Researcher: The target is a peptidase inhibitor family I36 protein, with this sequence: MRKHVLGTLAGAGALAGVMITAPAAHAEPDPPGCPKGYFCAYSEPDQRGTLLMKTAGDWSGEIHSVGSVFNNGYVFPGADHIDLSYGYTTSVRHICLHYNPGPGQYKANIIYATIGTVKWRGEC

The starting design is an 84-residue minibinder: DDDDDDDVTVTEESATPEFVRYAVRDANGEVVAKMVVNRETKTLFVGIPYRGDIYHFTVQVPSAKPTVADLKAILRALRAEIAQ

The two are predicted to dock like this:
Amino acid sequence: MRKHVLGTLAGAGALAGVMITAPAAHAEPDPPGCPKGYFCAYSEPDQRGTLLMKTAGDWSGEIHSVGSVFNNGYVFPGADHIDLSYGYTTSVRHICLHYNPGPGQYKANIIYATIGTVKWRGEC
Amino acid sequence: DDDDDDDVTVTEESATPEFVRYAVRDANGEVVAKMVVNRETKTLFVGIPYRGDIYHFTVQVPSAKPTVADLKAILRALRAEIAQ
Repeated sequence: MRKHVLGTLAGAGALAGVMITAPAAHAEPDPPGCPKGYFCAYSEPDQRGTLLMKTAGDWSGEIHSVGSVFNNGYVFPGADHIDLSYGYTTSVRHICLHYNPGPGQYKANIIYATIGTVKWRGEC
Repeated sequence: DDDDDDDVTVTEESATPEFVRYAVRDANGEVVAKMVVNRETKTLFVGIPYRGDIYHFTVQVPSAKPTVADLKAILRALRAEIAQ
């Protein structure tokens, strides 16, 4: 039944027709307006809409109605993950974002929250 | 959630061809949820403030434009999930 990929042998998909390709462990393409080295925030989920801010350094303030964020930082131990704070009115959440491509979470849909702080850090 | 659907107001805050934004407020005007539907994928993204934190959910919906009743029902289910 089935297509057990005949992955290791002459079996069709595995060794002969198989994708013996390690997925390249490299970053997903830069989101719109977010070159490598930057943390970016967008007005809609999934890095859609308009770019509301980008920063290569620590930032604090208020950016309202943020739909999504993306950490496209360089690999740089000690300063490549993001402590992000964002909120609605009196509720605030802090998350830590890995750099693209992971393996940890490097993007988030925060659904029209206000970003308060972006702080570059080491490992989450 | 003793004050069911009648105690919250759902407002469409904006709409593009791809995204419709909603805010849900209680009778005091406080935000109890923010939502956005991606009309292309029929995916609803939800943020719910609760006891000083914010909970996020992604829900598949059967329509690119959910009714107010649908949105309230989803919110009720998600609040119950948070409260357990």

What is the site like?

Modeller: One side is a target loop carrying S43, E44, P45, D46 and R48. The other runs from Y86 to R93, largely in strands, and N109, I110, I111 and Y112 complete the surface. All structures and outcomes here are computed, so each verdict reflects a prediction rather than a measured affinity.

Researcher: The first candidate is F45Y. The binder's F45, in strand 4, rests against target P45 and I111. How is binding affected?

Modeller: Positively, in the prediction, and this becomes the incumbent. Tyrosine keeps those contacts, reaches target N109 and hydrogen-bonds to D46. Its hydroxyl probably helps by supplying a polar partner while the ring preserves the packing.

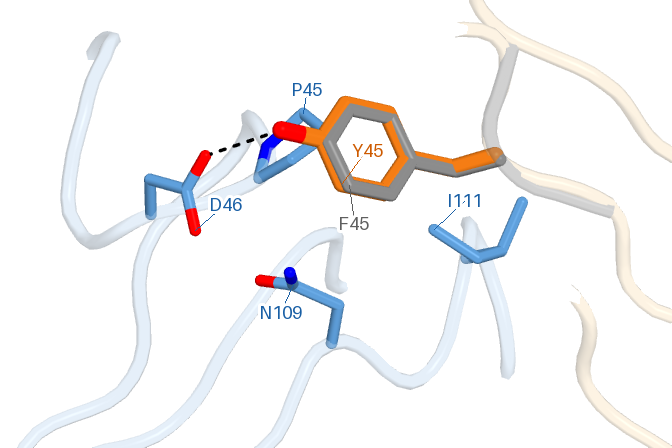
F45Y, with the old side chain gray, the new one orange, and target P45, D46, N109 and I111 blue. The close-ups each come from a single predicted structure, whose polar contacts are dashed; only those that persist from model to model count as bonds in the text.

Researcher: Binder R21, in strand 2, forms a salt bridge with target E44, hydrogen-bonds to Y112 and the S43 backbone, and lies against Y112. Is R21V worse at binding than the incumbent?

Modeller: Yes, it is predicted to be far worse. Valine retains only the packing against target Y112, and binder Y45 loses its hydrogen bond. A short, uncharged side chain presumably cannot replace arginine's polar links to the target loop.

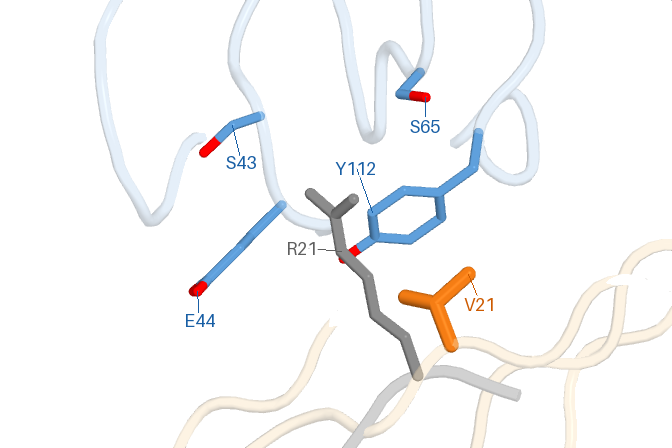
R21V beside target S43, E44, S65 and Y112.

Researcher: Binder P49, in strand 4, touches target Y88. Is P49L a neutral change?

Modeller: No, it is modelled as highly detrimental. Leucine still meets Y88, but the backbone hydrogen bonds joining binder G52 and D53 to target V92 and S91 disappear. Proline's rigidity may shape the following turn, so those losses could be symptoms of a wider disturbance.

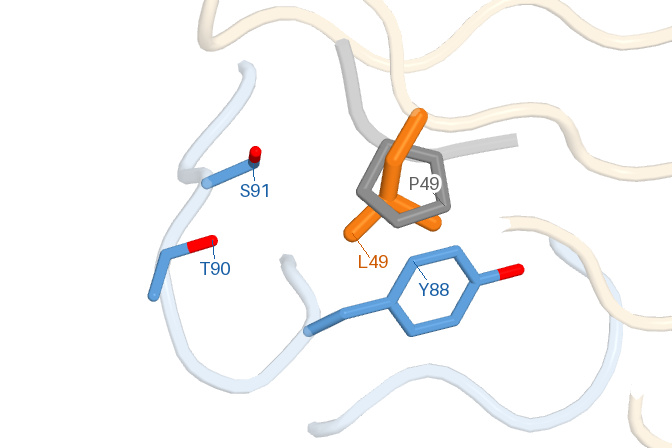
P49L with target Y88, T90 and S91.

Researcher: Binder V36, in strand 3, contacts target P45, I111 and Y112, while Y45 shares that patch and bonds to target D46. Does V36I with Y45I give better affinity?

Modeller: No, much poorer predicted affinity, with no reliable placement of the binder. Losing the tyrosine or crowding position 36 could be responsible, but the pair leaves that open.

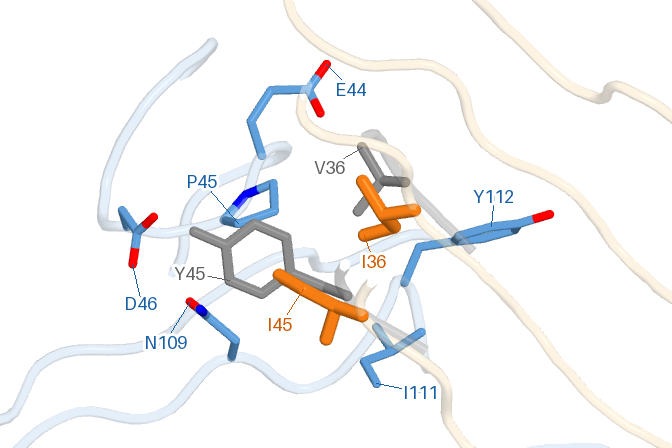
V36I and Y45I among target P45, D46, I111 and Y112.

Researcher: Binder R39 sits in a loop without lasting target contact. Is the R39K variant a weaker or stronger partner?

Modeller: Apparently neither, as modelled, so the incumbent stays. Lysine keeps the positive charge and likewise finds no steady partner.

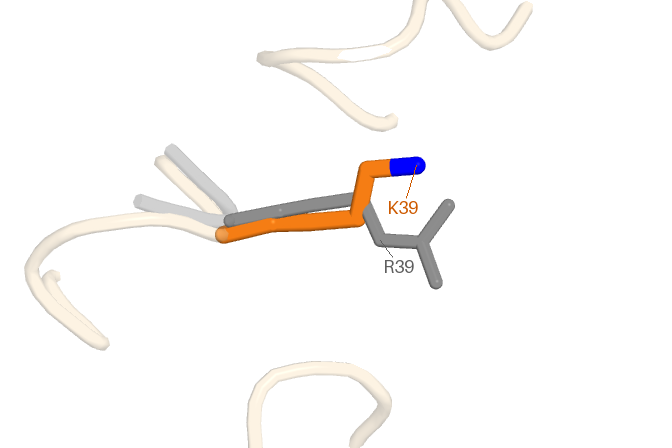
R39K, with no target residue close enough to draw.

Researcher: Binder D53, in strand 5, has a backbone hydrogen bond with target S91 and a salt bridge with R93. Is binding gained or reduced with D53M?

Modeller: Sharply reduced, the prediction says. Methionine only grazes S91, and the links from binder G52 to target V92 and binder E40 to target R48 also go. A short, polar side chain may suit this spot just after the turn better than a long, greasy one.

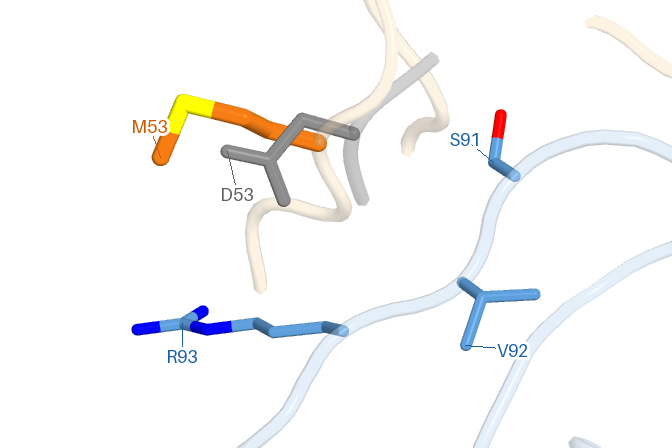
D53M beside target S91, V92 and R93.

Researcher: Binder F19, in strand 2, lies against target E44, P45 and R48, and D53 engages target S91 and R93. How is binding affected by F19K with D53Q?

Modeller: Very negatively in the prediction, which yields no trustworthy arrangement. The candidate gives up aromatic packing on one side and aspartate on the other, and either could matter.

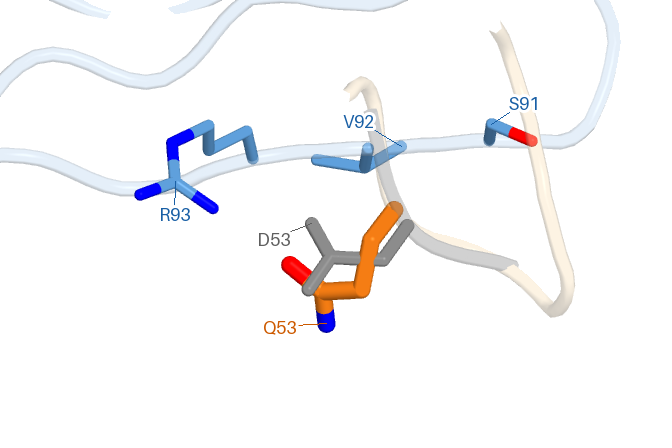
D53Q, laid onto the earlier design's pose, with target S91, V92 and R93.

Researcher: Binder R21 holds target S43, E44 and Y112, whereas binder V46, in strand 4, just brushes target I111. Is R21F with V46I worse than the incumbent?

Modeller: Yes, far worse as computed, and its position on the target is uncertain. Given R21V, losing arginine is the likelier cause, though V46I may contribute.

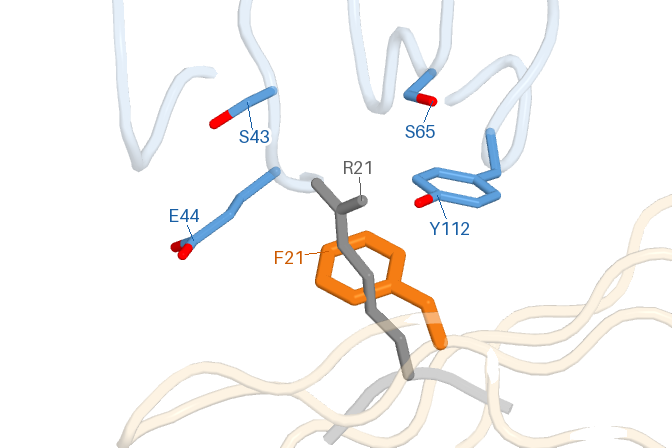
R21F with target S43, E44, S65 and Y112.

Researcher: Binder I48, in strand 4, hardly reaches target Y88. Is I48G neutral for binding?

Modeller: Yes, predicted neutral, and it is not kept. Glycine also skims Y88. Binder G52 and D53 lose their bonds to target S91, V92 and R93, while new contacts include a hydrogen bond from binder H56 to target Y88. The gains may compensate, but this also cautions against blaming earlier setbacks on those lost bonds alone.

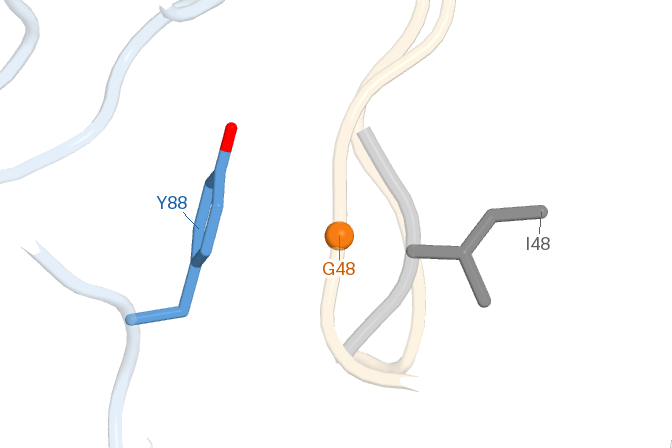
I48G beside target Y88.

Researcher: Binder I54, in strand 5, nestles against target Y86, G87, Y88, S91 and R93, with a backbone hydrogen bond to R93. Does I54M give better affinity when paired with R21K, at the arginine bridging to target E44?

Modeller: No, expected affinity is much poorer, and no dependable complex emerges. Lysine keeps the charge but lacks arginine's broad hydrogen-bonding group, and methionine is more flexible than isoleucine. Either seemingly mild replacement might spoil the fit.

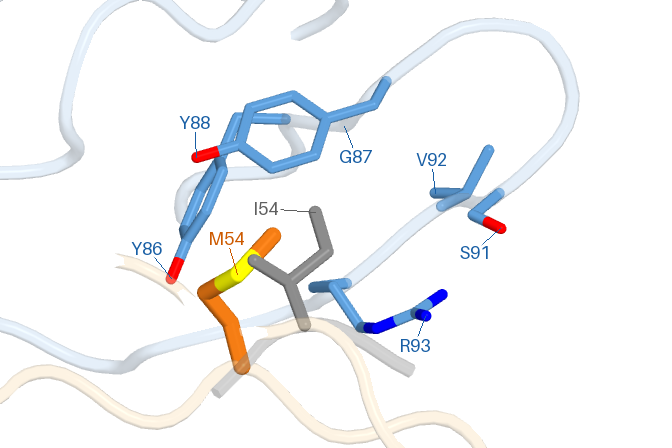
I54M among target Y86, G87, Y88, S91, V92 and R93.

Researcher: Binder Y45 contacts target P45, D46, N109 and I111, and binder G47, on the same strand, lightly touches target Y88 and I111. Does Y45M with G47L make a weaker or stronger partner?

Modeller: Much weaker, it appears from the prediction, with no settled binding geometry. Methionine lacks the ring and hydroxyl, and leucine may not fit where glycine sits. Their effects cannot be separated.

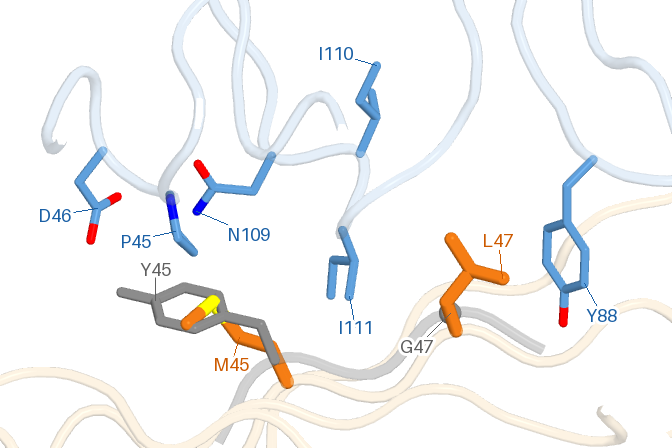
Y45M and G47L with target P45, D46, Y88, N109 and I111.

Researcher: Binder H56, in strand 5, hydrogen-bonds to target Y86 and touches Y86, I110 and I111. Binder P49 meets target Y88. Is binding gained or reduced with P49Y and H56L?

Modeller: Greatly reduced, as modelled, and the contacts are too uncertain to read. Replacing proline is already costly in P49L, so it may be again. Leucine at 56 also has no side-chain hydrogen bond to offer.

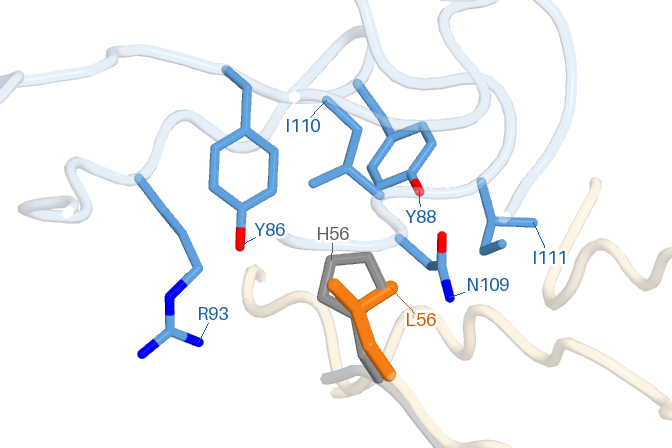
H56L near target Y86, Y88, R93, I110 and I111.

Researcher: Y45K with I54Y alters the binder tyrosine over target P45 and I111 and the isoleucine beside target Y86 and Y88. How is binding affected?

Modeller: Very negatively, by prediction, leaving no convincing docked arrangement. Lysine might bring charge onto a largely nonpolar patch, or tyrosine might be too bulky at 54.

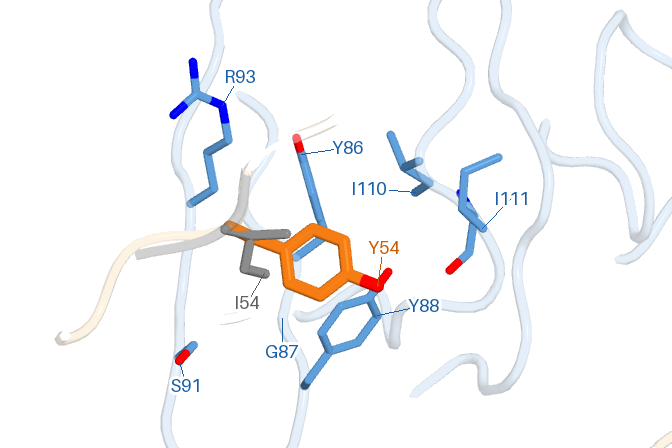
I54Y, laid onto the earlier design's pose, with target Y86, G87, Y88, S91 and R93.

Researcher: Binder D3, in helix 1, has no persistent contact with the target. Is D3V worse at binding than the incumbent?

Modeller: No, they are predicted to be comparable, and the incumbent stays. Valine does not engage the target either, which probably explains why.

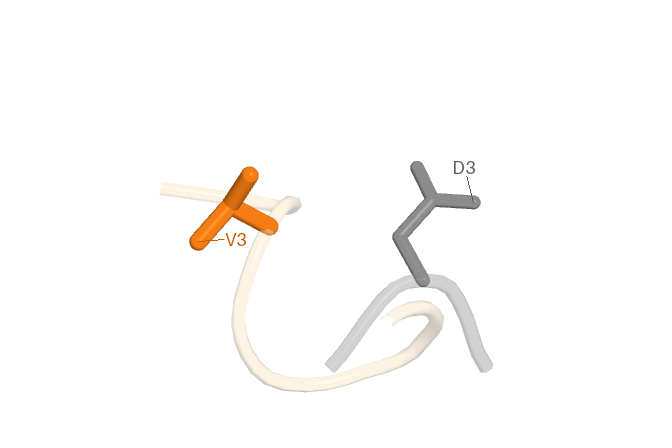
D3V, with the old binder laid onto the new pose and no target residue near enough to draw.

Researcher: Binder A23, in strand 2, has no steady target partner, while D53 bonds to target S91 and R93. Is A23V with D53E neutral?

Modeller: No, it is computed to be strongly detrimental. V23 remains uninvolved, and E53 makes only glancing contact with S91 and R93. Glutamate keeps the charge, so aspartate's shorter length may matter, although A23V could have an effect within the binder.

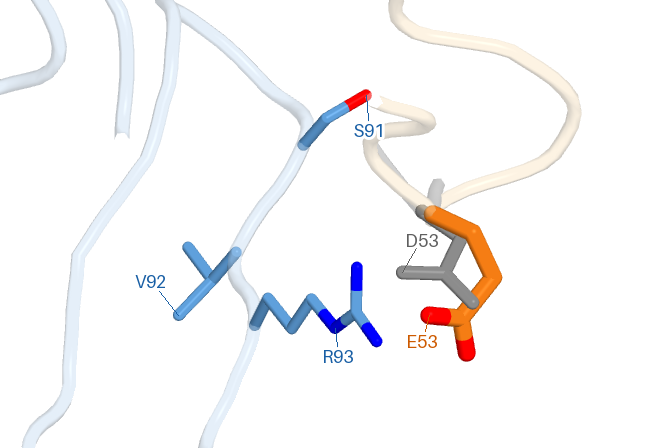
D53E beside target S91, V92 and R93.

Researcher: Binder V36 rests on target P45, I111 and Y112, and H56 bonds to target Y86 while touching I110 and I111. Does V36A with H56D give better affinity than the incumbent has?

Modeller: Yes, far better predicted affinity, making this the new incumbent. A36 still touches target P45 and Y112, D56 keeps the hydrogen bond to target Y86, and binder Y45 now also leans on target D46. Several contacts vanish, including binder R21's hydrogen bond to target Y112, so the contacts do not readily explain the gain. Smaller side chains may let the surfaces settle together, or aspartate may suit nearby target R93. Neither replacement can take the credit alone.

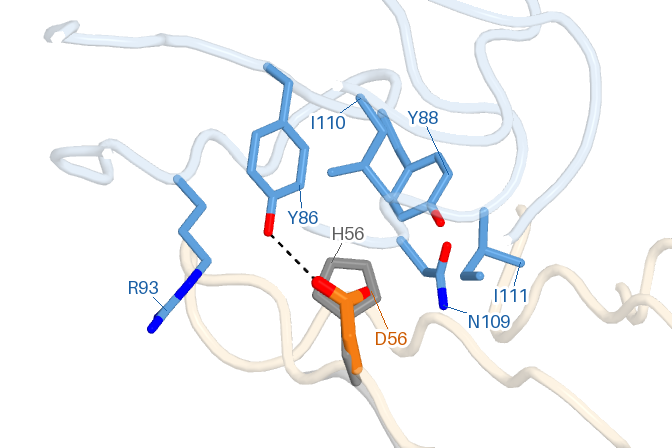
H56D near target Y86, Y88, R93, I110 and I111.

Researcher: Neither binder D3, in helix 1, nor V31, in a loop, steadily touches the target. Does D3V with V31I make a weaker or stronger partner?

Modeller: Neither, the prediction suggests, so the pair is dropped. Both new side chains remain outside the interface.

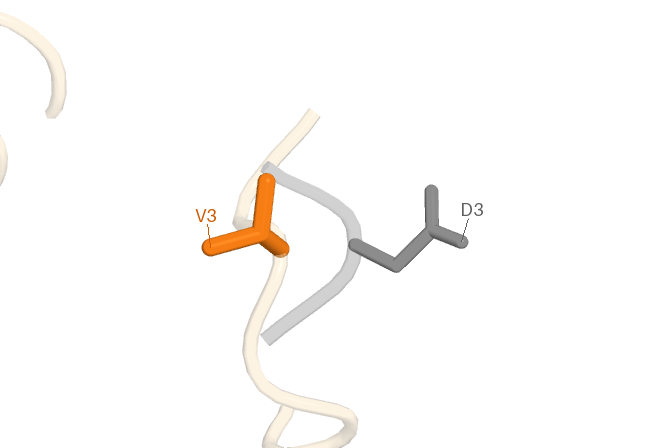
D3V, with no target residue within drawing range.

Researcher: Binder D5, also in helix 1, lacks a regular target contact. Is binding gained or reduced with D5V?

Modeller: Neither; predicted binding is about unchanged, and the incumbent stands. Valine picks up no contact, suggesting that this charge contributes little to recognition.

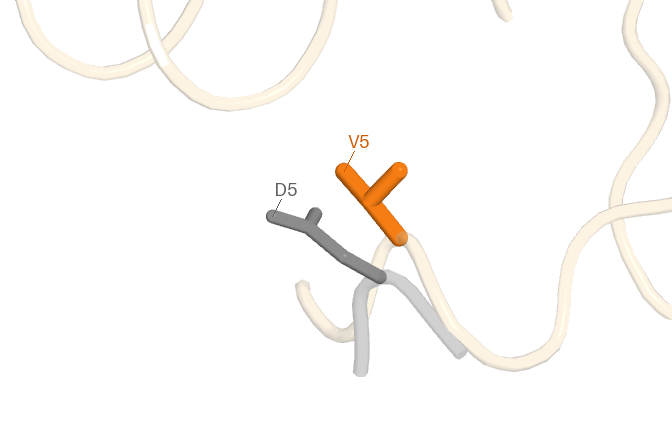
D5V, with no target residue close enough to show.

Researcher: Binder A23, in strand 2, and Q60, in strand 5, make no sustained target contact. How is binding affected by A23T with Q60P?

Modeller: It isn't, really, according to the prediction, and neither is kept. Both new residues stay uninvolved. Proline often disrupts strands, but seems tolerated here.

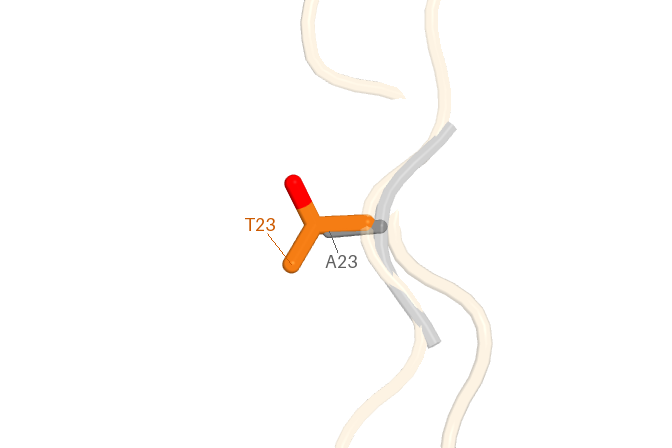
A23T, with no target residue near enough to appear.

Researcher: Which design is best overall?

Modeller: The one carrying V36A, F45Y and H56D. It is predicted to bind far better than the start, with a confidently modelled interface. Its sequence is: DDDDDDDVTVTEESATPEFVRYAVRDANGEVVAKMAVNRETKTLYVGIPYRGDIYDFTVQVPSAKPTVADLKAILRALRAEIAQ

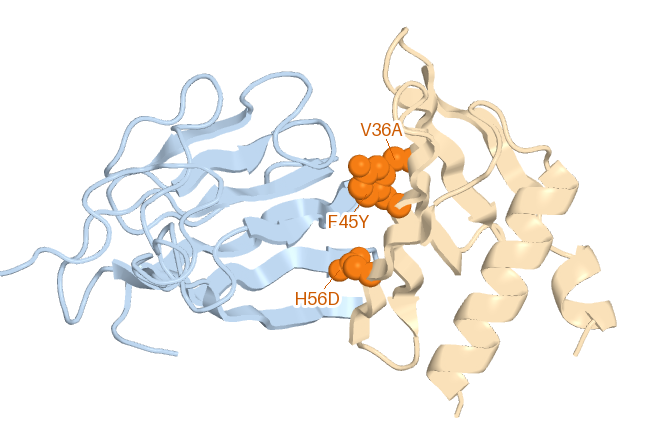
The whole final complex, with the target pale blue, the binder pale orange, and side chains that differ from the start as orange spheres.

Researcher: What does this target want from a binder?

Modeller: The predictions favor tyrosine at binder position 45, covering target P45 and I111 while bonding to D46, and arginine at 21, reaching target S43, E44 and Y112. Binder F19 lays a ring against the same target loop, and binder E18 pairs with target R48, though neither is tested alone.

Along the target strands, they favor keeping binder P49 against target Y88, a short aspartate at 53 near target R93, and the branched, hydrophobic I54 beside target Y86 and Y88. Binder K34 adds packing, and G52 a backbone hydrogen bond. They also favor small alanine at 36 together with aspartate at 56, which bonds to target Y86.

They argue against valine at binder position 21, leucine at 49 and methionine at 53. Less directly, because the evidence comes from pairs, they discourage removing the rings at 19 and 45, filling the space at G47, or replacing I54. Replacements away from the interface bring no predicted gain.